# A helical minibinder against a Nitrososphaera PIN-domain protein

The starting design is a 67-residue minibinder that lays its second helix across a mostly helical site on the target, a putative nucleic acid-binding protein from Nitrososphaera containing a PIN domain.

Target sequence: MQQPDRFVLDASVAAKWFNNESLTDKAIEVRDAFVQGKIRLLAPAQMVYEVGNSIWKNKAWIAEAENAMNAISNLIDMEIESMQLNQEMAMDAMKIARDHSITFYDAAYIALADHFDATLISADDEILAKTKNKSRKENKEKPLMSIMHLKDFQI

Starting binder: SLAEEVIKLEEEIVKLFNEVIEKLEKKLEKNKLDQYQAMVIEMKIANYKRRRFKVFEFFEEILLALQ

Predicted structure:
Amino acid sequence: MQQPDRFVLDASVAAKWFNNESLTDKAIEVRDAFVQGKIRLLAPAQMVYEVGNSIWKNKAWIAEAENAMNAISNLIDMEIESMQLNQEMAMDAMKIARDHSITFYDAAYIALADHFDATLISADDEILAKTKNKSRKENKEKPLMSIMHLKDFQI
Amino acid sequence: SLAEEVIKLEEEIVKLFNEVIEKLEKKLEKNKLDQYQAMVIEMKIANYKRRRFKVFEFFEEILLALQ
């Protein structure tokens, strides 16, 4: 009947599915909600590259190549909607990166979320700190960005 | 009726997904697996559960169209 809420998945959250870290239990809650159709997940195409590189950098994963190959294969098999930036989103990402002093890679997640009226779920405290401080007073074009820390996710 | 035959087909397909999921869950439970091997199987289970949800979603669409 009503479409489930749409979230953009930051690589910091997806990486917790493959590495037992703080907030791995919350990251699994996000995965289970997606699996059950309670939420929709989007990500920029770069997310897979970021998670794949985090698996590659983990010596325990790459100790047996088949395990690492299966890990990245399983990420692809989740069929999370993978989006390339269009011209408008890329221009918005550049403005966001400049306005908040973050990388273009991080701004791409925010630009995608803004374009689709979705909420970015991130476990990156620096992104949250840098985007929260500027929403309040300086520019009224987009006074609030919809960004949620993973720890606050509830279904 | 056609609707009844569609429901029966859905149940058969879902049963196959449930059988694969159960086999993977037993493999996770009974085998001595290291952390990374277990994570691979857990993700595979999650992916089959997602596909099973998509089957439910697809058949719901068909049954609505038959009304």
């Amino acid at each position: 009947m009503q479409q489930p809420d749409r979230f953009v998945l930051d690589a910091s959250v997806a990486a917790k599915w493959f590495n037992n870290e703080s907030l791995t239990d919350k990251a699994i809650e996000v995965r289970d909600a997606f699996v059950q159709g309670k939420i929709r997940l989007l990500a920029p195409a770069q997310m897979v590259y970021e998670v794949g590189n985090s698996i590659w950098k983990n010596k325990a994963w790459i100790a047996e190549a088949e395990n690492a190959m299966n890990a990245i294969s399983n990420l692809i098999d989740m069929e999370i909607e993978s989006m390339q930036l269009n011209q408008e989103m890329a221009m918005d990402a550049m403005k966001i990166a400049r306005d908040h002093s973050i990388t273009f890679y991080d701004a791409a997640y925010i630009a995608l979320a803004d374009h689709f009226d979705a909420t970015l779920i991130s476990a990156d405290d620096e992104i949250l700190a840098k985007t929260k401080n500027k929403s309040r007073k300086e520019n009224k074009e987009k006074p609030l960005m919809s960004i949620m820390h993973l720890k606050d996710f509830q279904i | 009726s056609l609707a009844e035959e569609v429901i029966k087909l859905e149940e058969e397909i879902v049963k196959l997904f449930n059988e694969v999921i159960e086999k993977l869950e037993k493999k996770l439970e009974k085998n001595k697996l290291d952390q990374y091997q277990a994570m691979v199987i857990e993700m595979k289970i999650a992916n089959y559960k997602r596909r099973r949800f998509k089957v439910f979603e697809f058949f719901e669409e068909i049954l609505l169209a038959l009304q």

The binder's Tyr36, Met39 and Val40 gather around target Trp61, and its Met43 nestles among target Trp17, Phe18, Arg31, Asn74 and Met78. Farther along, binder Arg50 hydrogen-bonds to the backbone of target Phe34, and binder Arg51 pairs with target Asp77.

Every structure here is computed, and so is every verdict on whether binding strengthens, weakens or holds; nothing is measured. Edits are always to the binder, and each mutant is built from and compared with the incumbent, the best design so far.

## Along the second helix

What does Y36K/N47V do to the starting design?

Prediction: The pair is beneficial and becomes the incumbent. Lys36 stays against target Ala60 and Trp61 while adding a hydrogen bond to the Phe18 backbone. Val47 gives up asparagine's bond to the backbone of target Asn74 but fits against Asn74, Asp77 and Met78. Either edit could be responsible.

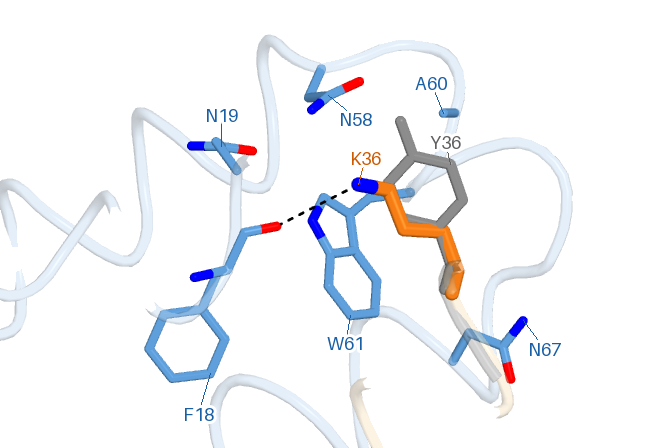
Y36K near target Phe18, Ala60 and Trp61, with the old side chain gray, the new one orange and target residues blue. In every panel, a dashed line is a polar contact in that particular model; the text goes by what most predictions agree on, which may be fewer bonds.

How does K36V/V40Y/F53Q compare?

Prediction: This mutant is deleterious. Val36 cannot make lysine's hydrogen bond, Tyr40 lacks the backbone bond to target Asn74, and binder Arg50 loses its bond to target Phe34. Gln53 adds contact with target Val35, apparently too little to offset the polar losses.

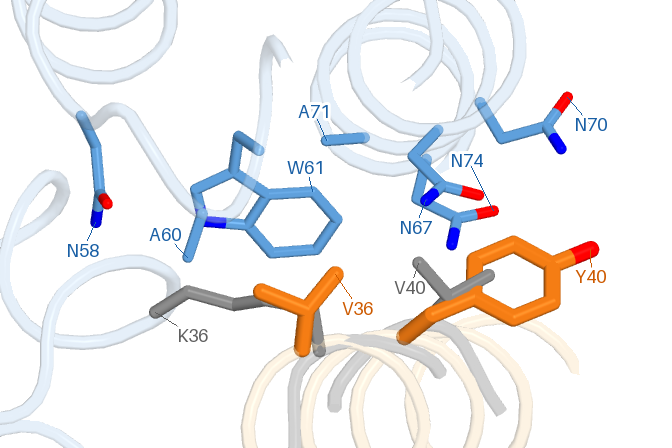
K36V and V40Y beside target Trp61, Asn70 and Asn74.

What about M43F/A46V/R50W?

Prediction: The effect is strongly deleterious. Phe43 keeps methionine's neighbours, and Val46 trades target Met78 for Val35. Trp50 reaches Met78 but drops the bond to the Phe34 backbone. Binder Lys36 and Val47 also lose contacts, suggesting that the added bulk unsettles the helix's fit.

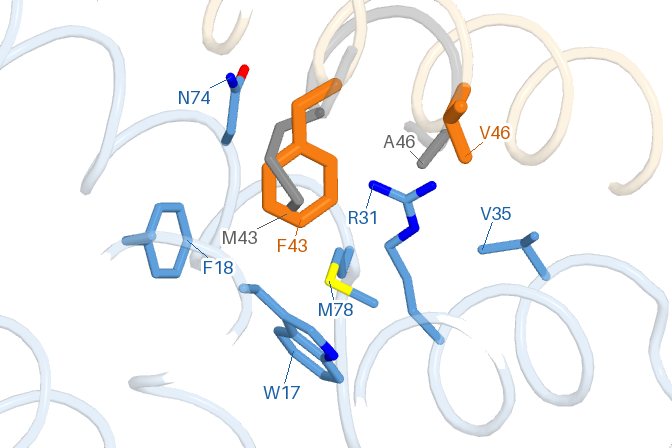
M43F and A46V among target Trp17, Phe18, Arg31, Val35 and Met78.

Where does K36F/E42S/F53R land?

Prediction: It is deleterious. Ser42 only grazes target Arg31, and Arg53 keeps phenylalanine's neighbours. The likelier costs are two lost hydrogen bonds, from binder position 36 to target Phe18 and from binder Arg50 to target Phe34.

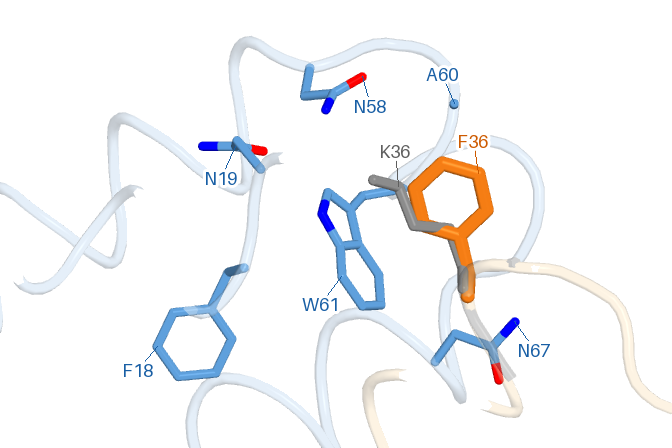
K36F near target Phe18, Ala60 and Trp61.

## Around the target's Asp77

What follows from E42W/V47M?

Prediction: Together they are highly deleterious. Trp42 merely brushes target Arg31, while Met47 retains Asp77 but loses Asn74 and Met78. A longer side chain may fit this spot less well than compact valine.

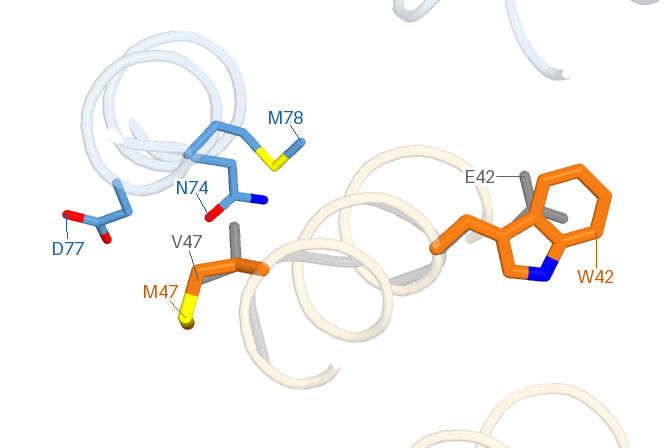
V47M and E42W, shown with target Asn74, Asp77 and Met78.

And R51E/F53A?

Prediction: A large deleterious effect results. Glu51 forfeits the salt bridge to target Asp77 and puts negative charge near Glu79, where repulsion is plausible. Ala53 is too short to cover target Gln36 and Gly37 as phenylalanine does.

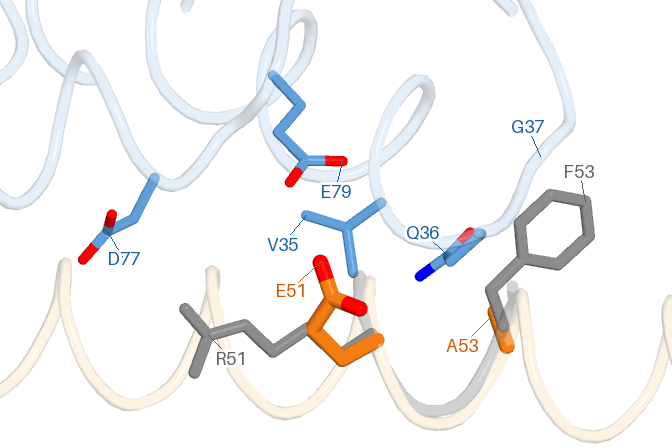
F53A and R51E with target Val35, Gln36, Gly37, Asp77 and Glu79.

## Near the target's Trp61 and Asn74

How does Q35E/K36Y/V40L fare?

Prediction: The combination is neutral, so the incumbent stays. Glu35 hydrogen-bonds to target Asn20, and Tyr36 bonds to Asn58 in place of lysine's link to Phe18. Leu40 keeps the backbone bond to target Asn74 and extends to Asn67 and Ala71. Gains and losses may cancel.

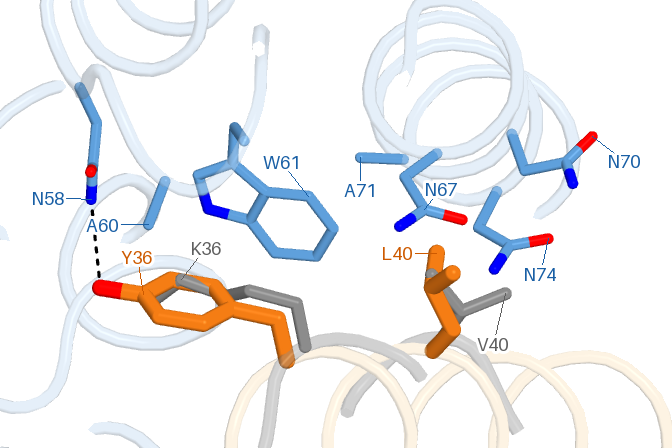
V40L and K36Y among target Asn58, Trp61, Asn67, Ala71 and Asn74.

What is the effect of Q35E/K44W?

Prediction: This pair is neutral and is not kept. Glu35 only skims target Asn20 here. Unlike the loosely engaged lysine, Trp44 lies against target Asn70 and hydrogen-bonds to Asn74, but binder Val47 loses touch with Asn74, perhaps offsetting the gain.

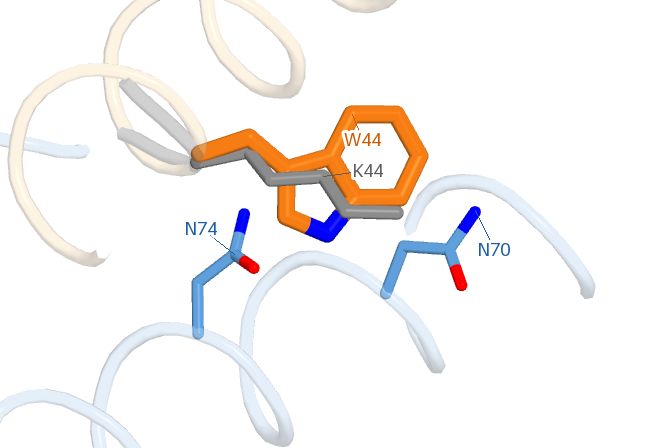
K44W beside target Asn70 and Asn74.

## From the target's Phe18 to its Phe34 and Met78

What happens with Q37A/V47F/R50L?

Prediction: These edits prove severely deleterious. Ala37 sheds only a faint contact with target Asn67. However, Phe47 loses target Asn74 and Met78, and Leu50 cannot bond to the Phe34 backbone. Binder Val40 also loses its bond to Asn74, suggesting that the disturbance spreads along the helix.

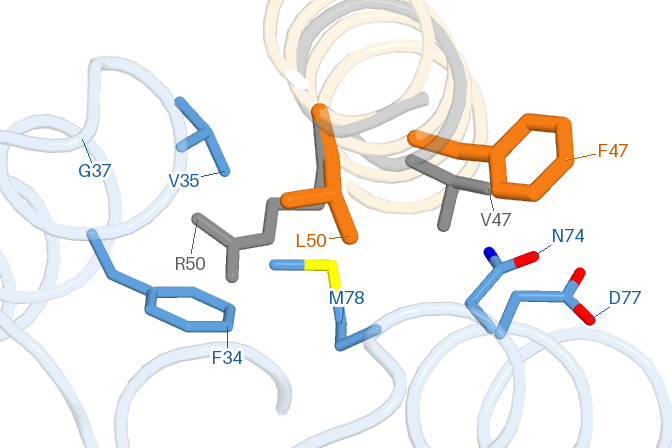
R50L and V47F with target Phe34, Val35, Asn74, Asp77 and Met78.

How do V47A/E60L play out?

Prediction: The outcome is deleterious. Leu60 loses glutamate's contact with target Met1. Ala47 touches only target Asp77, just as methionine and phenylalanine do at this position, so valine's size and branching seem well matched to the site.

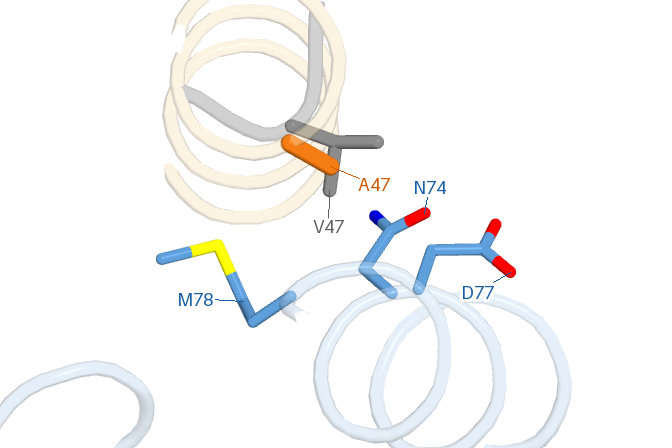
V47A near target Asn74, Asp77 and Met78.

What do Q37K/M39Y/R50N bring?

Prediction: Their net effect is deleterious. Lys37 remains marginal, while Tyr39 adds a bond to the backbone of target Asn20. Asn50 swaps its backbone partner from target Phe34 to Met78, and binder Lys36 switches from target Phe18 to Asn19. The new bonds may be poorer substitutes.

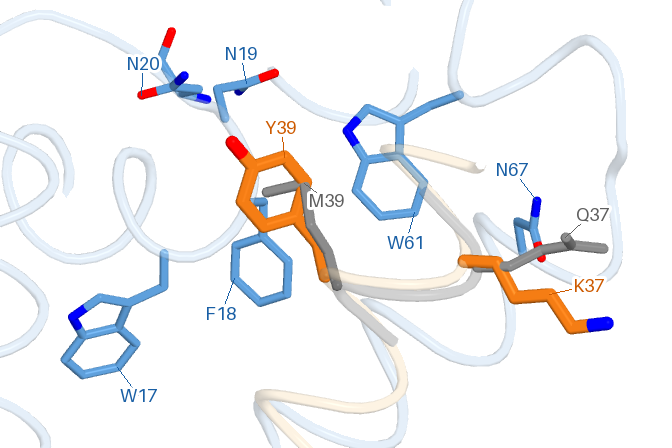
M39Y and Q37K near target Phe18, Asn20, Trp61 and Asn67.

What should we expect of K36Y/M43D/R51K?

Prediction: This set is markedly deleterious. Asp43 forms a salt bridge with target Arg31 but abandons Trp17 and Met78, and a charge in this largely hydrophobic pocket is probably costly. Tyr36 loses the bond to target Phe18, and Lys51 pairs with Glu79 instead of Asp77.

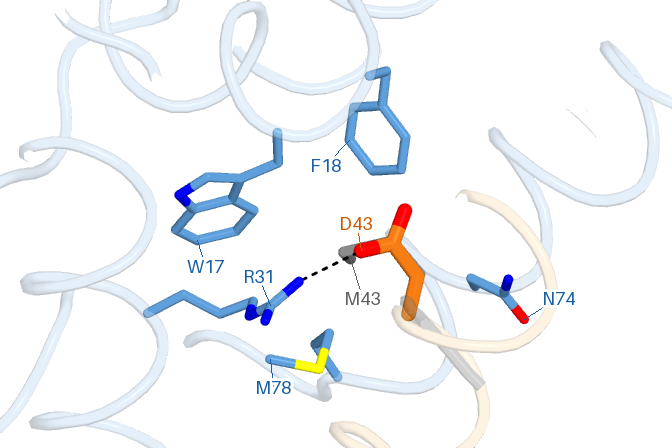
M43D among target Trp17, Phe18, Arg31, Asn74 and Met78.

How does K26E/R50N/E60L compare?

Prediction: It comes out deleterious. Position 26, on the binder's first helix, has no stable target contact before or after. Asn50 again bonds to target Met78 instead of Phe34, and Leu60 again leaves Met1.

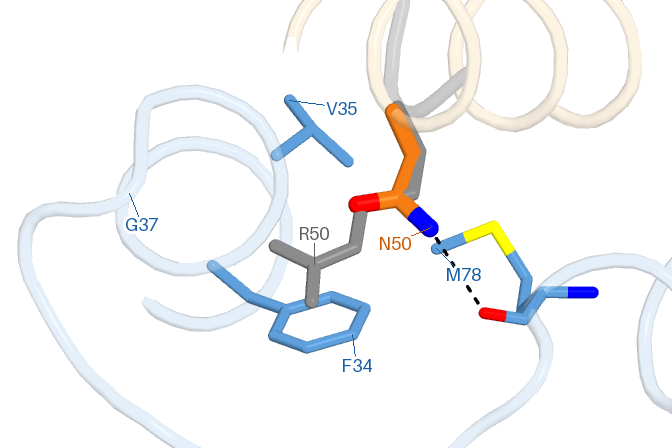
R50N with target Phe34, Val35 and Met78.

And R50L/E60L?

Prediction: This too is deleterious. Leu50 touches target Phe34, Val35 and Met78 without a hydrogen bond, and Leu60 makes no lasting contact. Every replacement of Arg50 loses the Phe34 bond, which suggests that it matters, although none is tested alone.

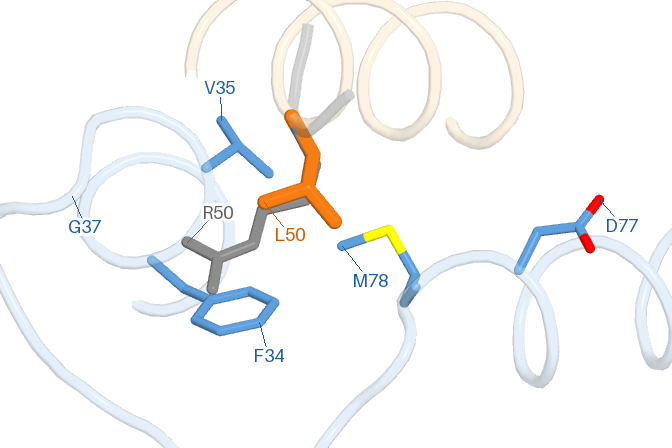
R50L with target Phe34, Val35, Asp77 and Met78.

## The middle of the interface and its flanks

What comes of M43F/K44R/A46D?

Prediction: The trio is beneficial and becomes the incumbent. Phe43 retains methionine's contacts and adds target Leu75. Arg44 hydrogen-bonds to target Asn74 and forms a salt bridge with Asp77. Asp46 leaves target Met78 and pairs with Arg31, despite the nearby negative charge of Asp32. Charge matching around a filled pocket is a plausible explanation. Since M43F also appears in a much poorer mutant, it cannot take the credit alone.

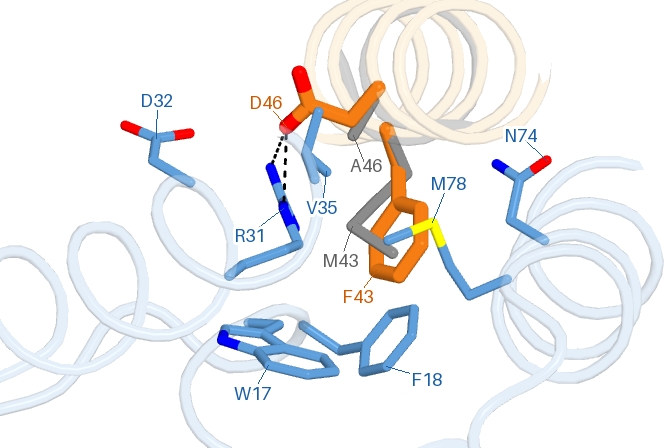
M43F and A46D among target Trp17, Phe18, Arg31, Asp32 and Met78.

What does V40T/R51S do to this incumbent?

Prediction: The result is heavily deleterious. Thr40 keeps the backbone bond to target Asn74 but loses Trp61 and Asn70, and binder Met39 also leaves Trp61. Ser51 cannot reach target Asp77. A new salt bridge from binder Lys54 to target Glu79 apparently fails to compensate.

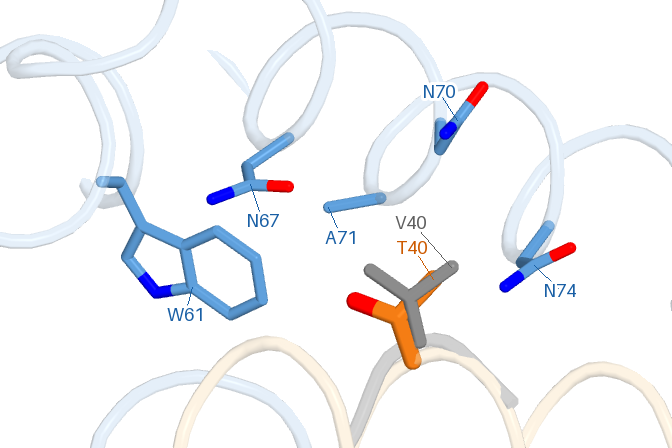
V40T near target Trp61, Asn70 and Asn74.

## What this target wants

The best design carries Y36K/M43F/K44R/A46D/N47V. It is predicted to bind far better than the start, and its modelled interface is confident.

Final binder: SLAEEVIKLEEEIVKLFNEVIEKLEKKLEKNKLDQKQAMVIEFRIDVYKRRRFKVFEFFEEILLALQ

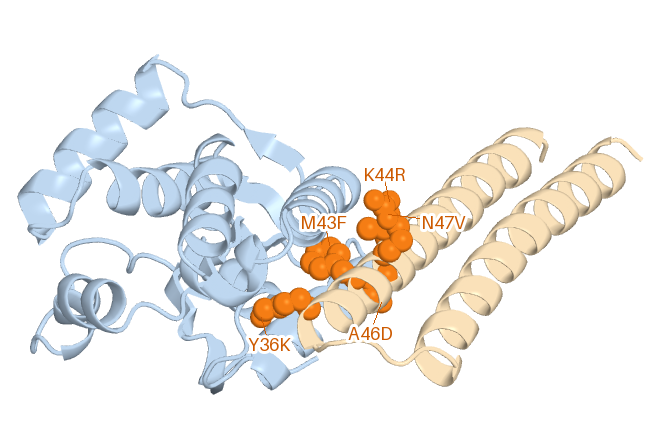
The final complex, with the target pale blue, the binder pale orange and side chains that differ from the start as orange spheres.

Because edits always come in groups, preferences at single positions are inferences. The predictions favor a hydrophobic centre on the binder: Met39 and valine or leucine at 40 against target Trp61, phenylalanine or methionine at 43 beside target Trp17 and Phe18, and compact Val47 against target Asn74 and Met78. At the edge, binder Phe53 covers target Gln36 and Gly37.

Around that centre, they favor polar side chains with specific partners. Binder Lys36 and Arg50 reach the backbones of target Phe18 and Phe34, binder Asp46 meets target Arg31, and binder Arg44 and Arg51 both engage target Asp77.

They argue against a negative charge at binder position 43, threonine at 40, a larger or smaller side chain in place of Val47, and giving up either Arg50 or Arg51.